# Side-chain swaps in a minibinder against a spider MATH domain

A site built largely from β-strands asks a binder to cover exposed hydrophobic side chains while satisfying the polar and charged groups around them. The target here, a MATH domain-containing protein from Araneidae, posed that problem to a 63-residue helical minibinder. All structures and binding outcomes were predictions drawn from modeled interfaces, not measurements.

Target sequence: MAASSSSNMGEVQRLVIDKKETLTGHDVIYSFAVHRLVTKETWSFALDYNTGCIIVPTSWSFGIFYEKVPETSELSCSITLKRTDNRENSVMVFALVSFSDVNGRVARFSEAVCSGTMFAGDEKQGSISNRDKSELFNQELIVRISISIQECHVIKEL

Starting binder: SLIRILRSLHKRYKNKDISDEERRRVADEMFRILKILLSRGYIPRSEENMELLFQVRVARYEV

Predicted complex (target, then binder):
């Protein structure tokens, strides 16, 4: 399965995309490896996502911007999620980002970074600041991006 | 009650000191309880409750 890519996809390895349909919407999880993030002052990743919903199809532009914050010595991720279709229906949106090592030990960046009701053309931004596990960023990290688009359909028997 | 149990589990879930295995077990239980409460209308489908449902659902996908 192929994913839409952006300018920084060349550093991304072993991209896995898992799509699931829920009773009222769609989840997608992107998992991939990033090498030696600690050696970078900044890093970015972007993707385009289309739900393919038969009832209310929506499309999205998602971006991560990583940086070391000089004032606090924290590692910070800025997240942007933009709805790019033109349908009039609103949907409820959630996005999570997490980092783990190759053994599955989680650095605990996984928080809801964008959430809420979104109409066509809306954009939401979120951020994560986390000081823990800086040693994990000296190695290969698994990045996991989970996006949920809900209320685009209803499967009866809730 | 299930709502009180859910609140206790949620507090434990947020504890940064629990192991990844314990966090997964807590998420599994939270997911089951949230589905019951939401499906029966005992809690609203608010942004907060749906976000929590999403968080615990995602924690289960990689099992």
């Amino acid at each position: 399965m192929a994913a839409s890519s952006s300018s920084n996809m060349g550093e991304v390895q072993r991209l896995v995309i898992d799509k699931k349909e829920t009773l009222t919407g769609h989840d997608v999880i992107y998992s991939f490896a990033v090498h030696r993030l600690v050696t970078k002052e900044t890093w970015s990743f972007a993707l385009d996502y289309n739900t393919g919903c038969i009832i209310v199809p929506t499309s999205w532009s998602f971006g991560i911007f990583y940086e070391k914050v000089p004032e606090t010595s924290e590692l910070s991720c800025s997240i942007t999620l933009k709805r790019t279709d033109n349908r009039e229906n609103s949907v409820m949106v959630f996005a999570l980002v997490s980092f783990s090592d190759v053994n599955g030990r989680v650095a605990r960046f996984s928080e809801a970074v964008c959430s809420g009701t979104m109409f066509a053309g809306d954009e939401k931004q979120g951020s994560i600041s986390n000081r823990d596990k800086s040693e994990l960023f000296n190695q290969e990290l698994i990045v996991r991006i989970s996006i949920s688009i809900q209320e685009c359909h209803v499967i009866k028997e809730l | 009650s299930l709502i009180r149990i859910l609140r206790s589990l949620h507090k434990r879930y947020k504890n940064k000191d629990i192991s990844d295995e314990e966090r997964r077990r807590v998420a599994d239980e939270m997911f089951r309880i949230l589905k019951i409460l939401l499906s029966r209308g005992y809690i609203p489908r608010s942004e907060e409750n749906m976000e929590l449902l999403f968080q615990v659902r995602v924690a289960r996908y990689e099992v």

The starting binder engaged through helix 3. Its Met50, Phe54 and Val58 covered a hydrophobic strip that included target Met92, Phe94 and Leu96, while its Arg57 and Glu62 formed salt bridges with target Asp27 and Arg144, respectively. Each variant was compared with the parent sequence, meaning the best design up to that point.

## 1. F54M

Predicted engagement of the target by the F54M variant waned sharply. In helix 3, binder Phe54 had rested against target Phe94, Ala95, Leu96 and Ser146 through Ser148. Methionine yielded no reliable bound structure, suggesting that a flexible chain could not replace the broad ring. The swap was dropped.

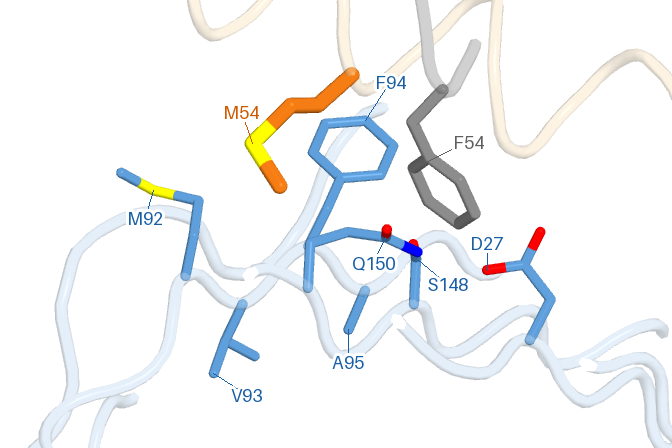
F54M beside target Phe94, Ala95 and Ser148, with the old side chain gray, the new one orange and target residues blue. These views use one predicted model apiece and draw its polar contacts as dashes; a bond that most other predictions lack is treated as absent in the text.

## 2. E51D

For E51D, modeled binding became far worse. Glu51 of binder helix 3 had lain against target Phe94 and Ala112, and the variant could not be placed with confidence. Aspartate kept the charge, so its shorter reach or weaker helix preference may have been responsible. Glutamate stayed.

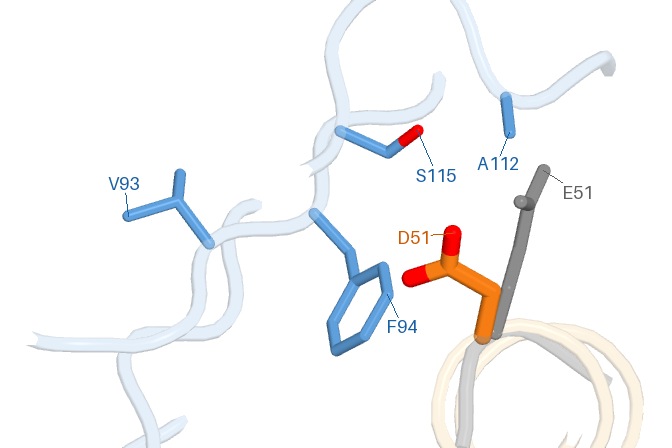
E51D laid onto the parent's pose, with target Phe94, Ala112 and Ser115.

## 3. V58L

Binding with V58L was predicted to worsen greatly. Val58 of binder helix 3 had fitted against target Leu96 and Ser146. Leucine left the binding mode uncertain, perhaps because its extra bulk crowded this spot, and was not kept.

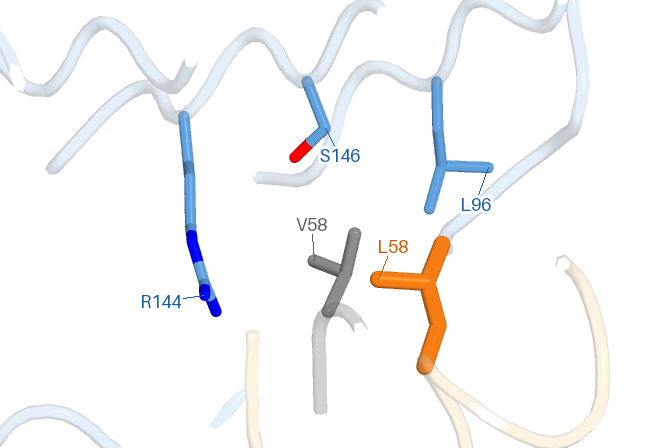
V58L with target Leu96, Arg144 and Ser146.

## 4. Q55N

Computed engagement by the Q55N variant persisted essentially unchanged. In binder helix 3, Gln55 had touched target Leu96, whereas Asn55 hydrogen-bonded to the backbone of target Ala112. The binder shifted, its Arg45 gaining a salt bridge to target Glu151 while its Phe54 and Val58 lost some packing. These changes apparently offset each other, and the parent sequence stood.

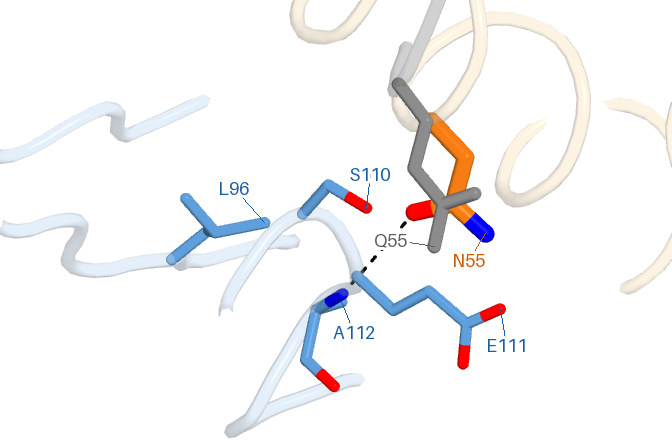
Q55N with target Leu96, Ser110 and Ala112.

## 5. K14R

With K14R, predicted binding to the target got better. Neither lysine nor arginine at this position in binder helix 1 made a lasting target contact, so the contacts did not explain the gain. The swap entered the parent sequence.

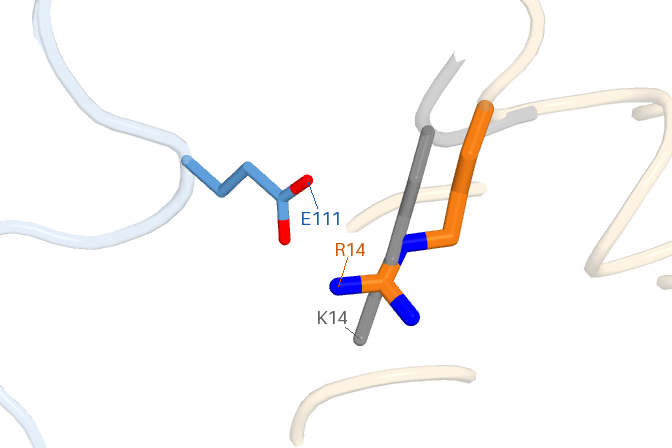
K14R with target Glu111.

## 6. F54D

Modeled binding with F54D worsened severely. The swap removed the binder ring that covered target Phe94 and Leu96, and no dependable complex emerged. Burying a carboxylate against these nonpolar side chains would probably be costly. Phenylalanine was retained.

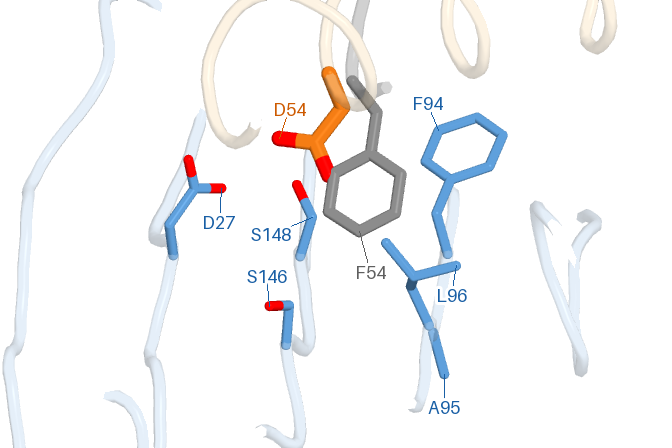
F54D superimposed on the parent's pose, with target Phe94, Leu96 and Ser148.

## 7. E47K

Predicted engagement by the E47K variant intensified greatly. Glu47 of binder helix 3 had hydrogen-bonded to target Ser115 and the Gly116 backbone, while lysine only grazed Ser115. The binder moved, however: its Glu51 now bonded to target Ser115 and its Val58 reached target Ile29, although packing on target Met92 and Arg144 diminished. The benefit may have come from this reseating. E47K was carried forward.

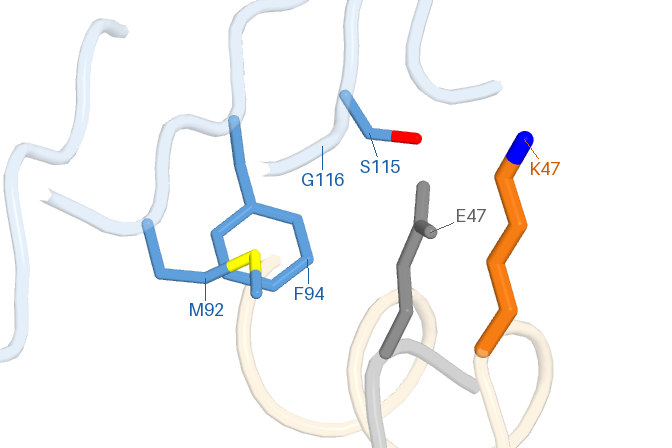
E47K with target Met92, Phe94, Ser115 and Gly116.

## 8. K47R

In the case of K47R, computed binding got much worse. Binder Lys47 had brushed target Ser115, and arginine added only faint contact with target Phe94 and Gly116. Binder Glu51, Tyr61 and Val63 each lost some packing, so positive charge alone was apparently insufficient. Lysine stayed.

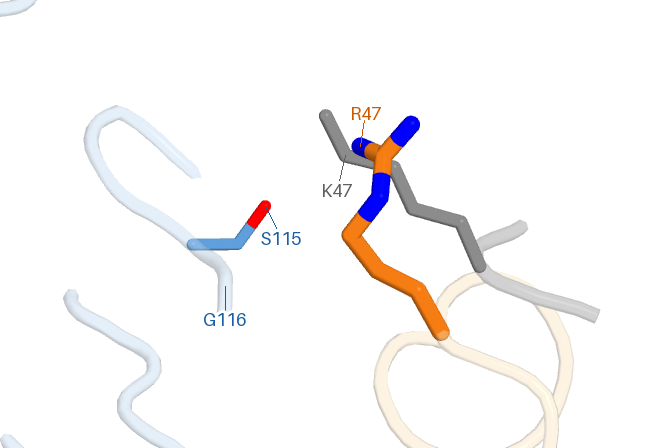
K47R with target Ser115 and Gly116.

## 9. V63I

Binding with V63I was predicted to deteriorate sharply. The binder's terminal Val63 had nestled against target Val16, Asp18 and Ile29, its backbone hydrogen-bonded to target Arg144. Isoleucine sustained no contact, possibly because it was too large for that niche, and was discarded.

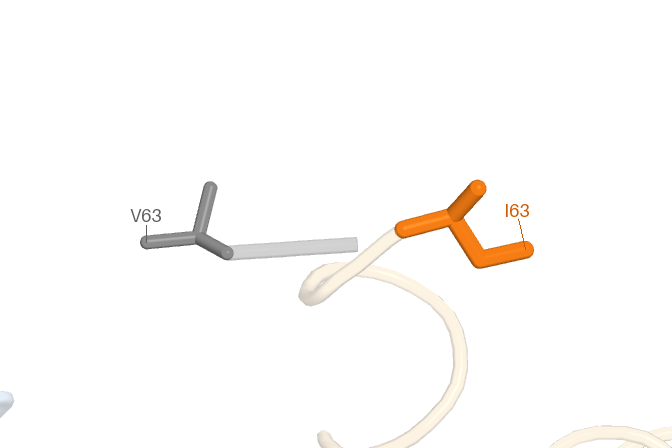
V63I with the parent laid onto the new pose and no target residue near enough to draw.

## 10. A59W

Modeled engagement by the A59W variant waned. Ala59 of binder helix 3 had scarcely reached target Arg144, whereas tryptophan lay against target Ser110 and hydrogen-bonded to its backbone. The binder shifted, trading contacts and losing packing on target Thr22, Ala95 and Ser115. Accommodating the indole presumably cost more than it returned, and alanine remained.

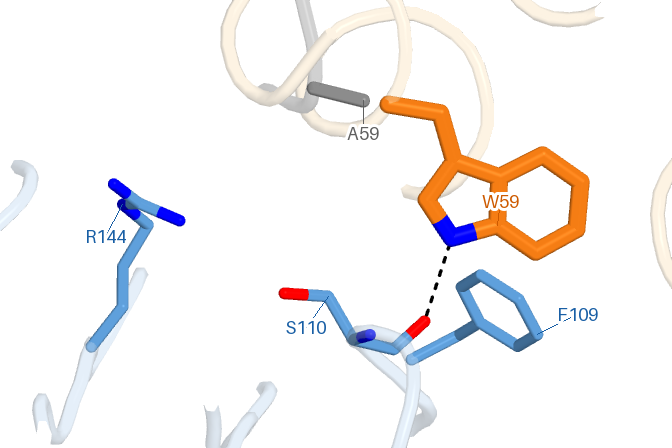
A59W with target Phe109, Ser110 and Arg144.

## 11. D17N

For D17N, predicted binding got worse. Asp17, in a binder loop, had made marginal contact with target Arg105, and asparagine made no steady contact. Losing a charge attraction may have outweighed new packing between binder Lys16 and target Arg108. The swap was set aside.

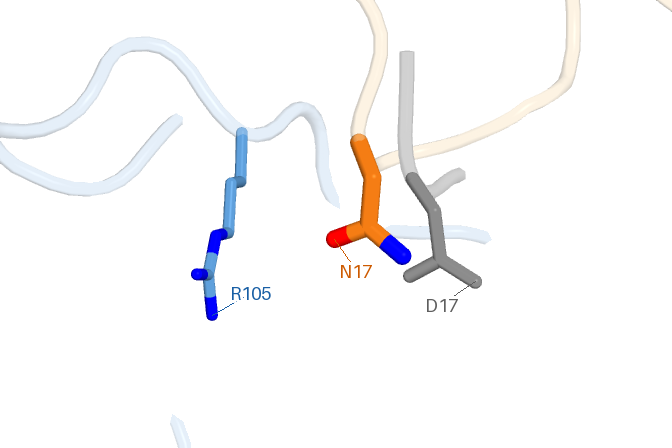
D17N with target Arg105.

## 12. Y61S

Computed binding with Y61S worsened greatly. Tyr61 of binder helix 3 had lain against target Lys20, Asp27 and Ile29, hydrogen-bonding to Asp27 and, through its own backbone, to target Arg144. In a shifted pose, serine only skimmed Ile29 and Arg144, suggesting that a hydroxyl needed the ring's reach and surface. Tyrosine was kept.

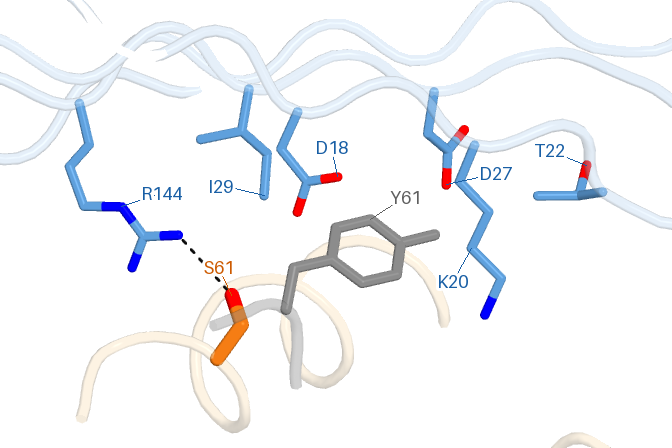
Y61S with target Lys20, Asp27, Ile29 and Arg144.

## 13. D17E

Predicted engagement by the D17E variant remained about the same. The longer side chain turned the binder loop's marginal contact with target Arg105 into a salt bridge. Such peripheral pairs compete with water, which may explain the lack of benefit. The parent sequence kept aspartate.

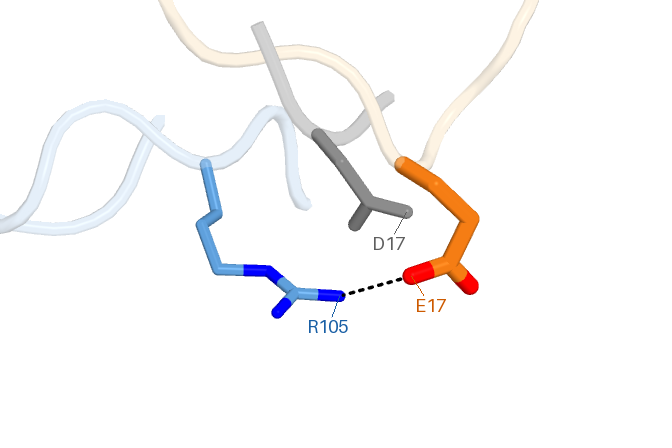
D17E with target Arg105.

## 14. Y61R

With Y61R, modeled binding became far worse. Arginine could in principle have paired with target Asp27, as binder Tyr61 had through its hydroxyl, but no credible bound arrangement emerged. Loss of the ring against target Lys20 and Ile29 was a plausible cause. The swap was dropped.

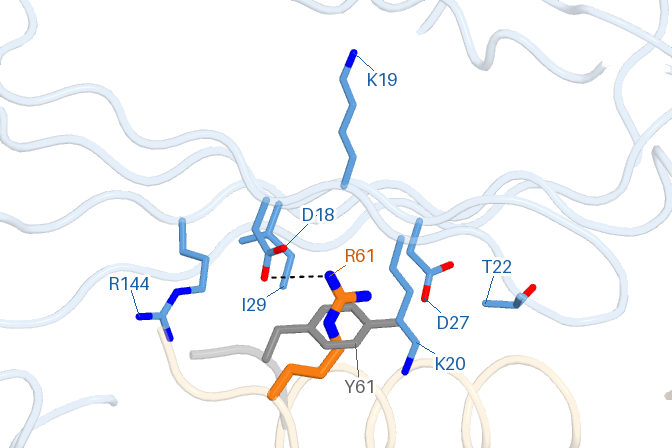
Y61R with target Asp18, Lys20, Asp27 and Ile29.

## 15. Y61E

Binding with Y61E was predicted to worsen. Glutamate replaced tyrosine's packing and hydrogen bonds with glancing contacts to target Ile29 and Arg144. The binder repositioned, its Asp20 and Arg23 reaching the target's Val106 backbone and Phe109, respectively, which may have softened the loss. Tyrosine again stayed.

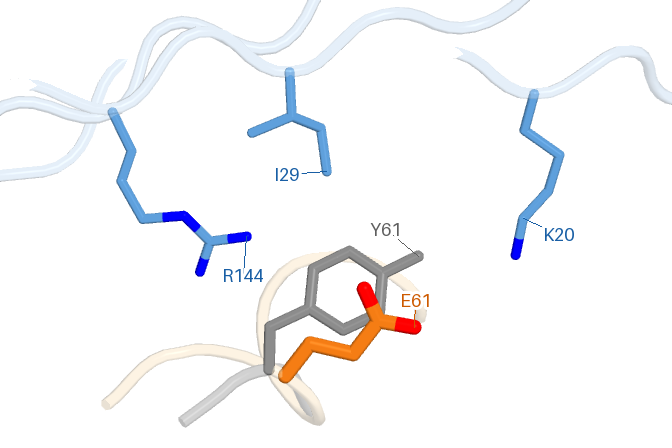
Y61E with the parent laid onto the new pose, showing target Lys20, Ile29 and Arg144.

## 16. V63L

Computed engagement by the V63L variant fell steeply. Valine had seated the binder's terminus on target Val16, Asp18 and Ile29, whereas leucine gave no trustworthy placement. As with isoleucine, the added bulk seemed poorly tolerated, and valine was retained.

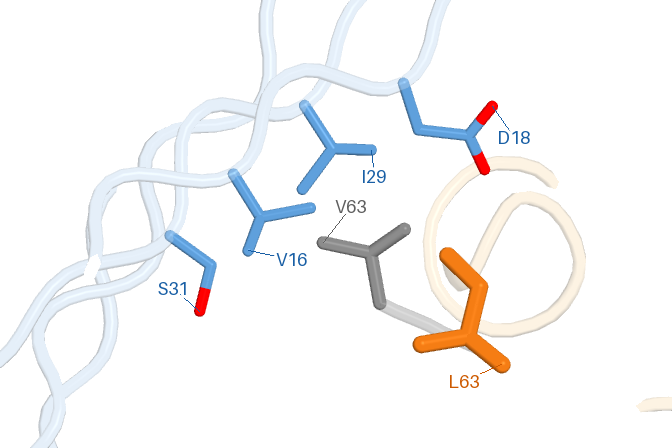
V63L overlaid on the parent's pose, with target Val16, Asp18 and Ile29.

## 17. I43K

As for I43K, predicted binding got better. Ile43, in a binder loop, had made no persistent contact, but lysine leaned on target Thr24. The pose changed, bringing binder Arg14 and Arg23 onto target Phe109, with Arg14 also bonding to the target's Ser110 backbone. These gains probably outweighed losses that included binder Glu51's bond to target Ser115. The swap joined the parent sequence.

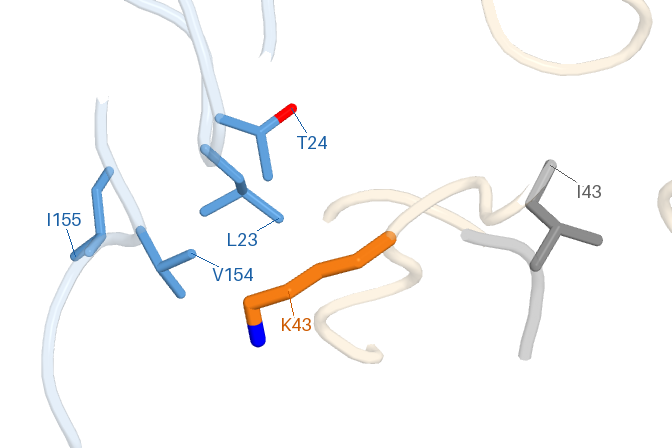
I43K with the parent laid onto the new pose, showing target Leu23, Thr24, Val154 and Ile155.

## 18. K43M

Modeled binding with K43M held about level. Methionine exchanged binder Lys43's contact with target Thr24 for one with target Val154, suggesting that a long, unbranched chain mattered more here than charge. The parent sequence kept lysine.

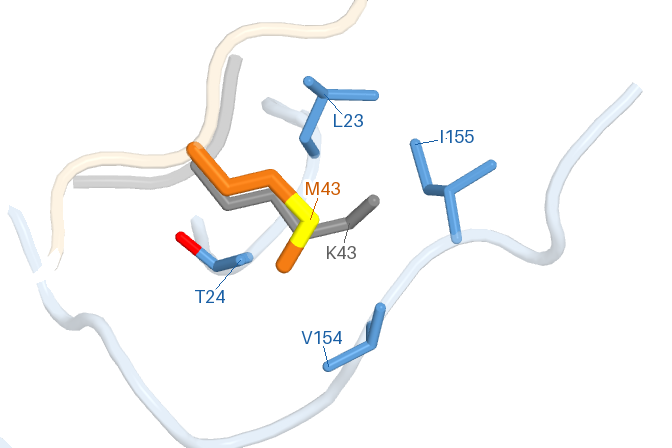
K43M with target Leu23, Thr24, Val154 and Ile155.

## What this target wants from a binder

The best design carried K14R + I43K + E47K. It had a confidently modeled interface and was predicted to bind far better than the starting binder.

Final binder: SLIRILRSLHKRYRNKDISDEERRRVADEMFRILKILLSRGYKPRSKENMELLFQVRVARYEV

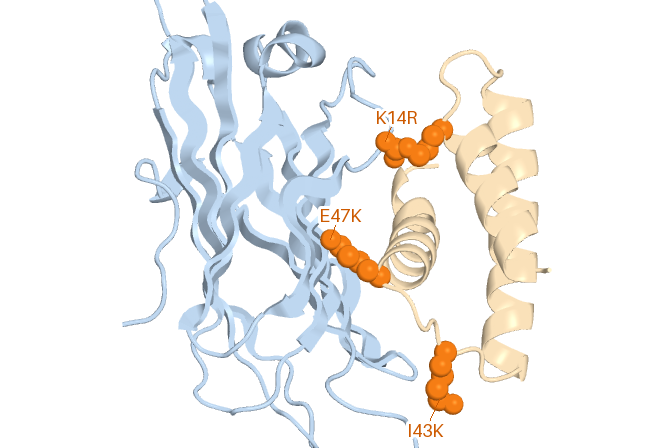
The final complex, with the target pale blue, the binder pale orange and the side chains of K14R + I43K + E47K as orange spheres.

The predictions favored an interface carried by binder helix 3 and two aromatic anchors: Phe54 over target Phe94 and Leu96, and Tyr61 beside target Ile29, within hydrogen-bonding reach of an aspartate. Binder Met50 added hydrophobic cover and Arg57 paired with target Asp27, although neither was varied. Around this core, the models preferred a binder with lysine at 47, arginine at 14, lysine or methionine at 43 and an acidic residue at 17. In the final complex, binder Lys47 lay across target Met92 and Phe94 and bonded to Ser115, while binder Tyr13, Arg14, Arg23 and Glu62 gathered around target Phe109.

The predictions disfavored removing either binder anchor ring, shortening Glu51, or placing arginine at 47 or tryptophan at 59. They also favored valine over larger aliphatic residues at binder positions 58 and 63, although Val63 was not among the final contacts. At these positions, even one added carbon sharply weakened predicted binding.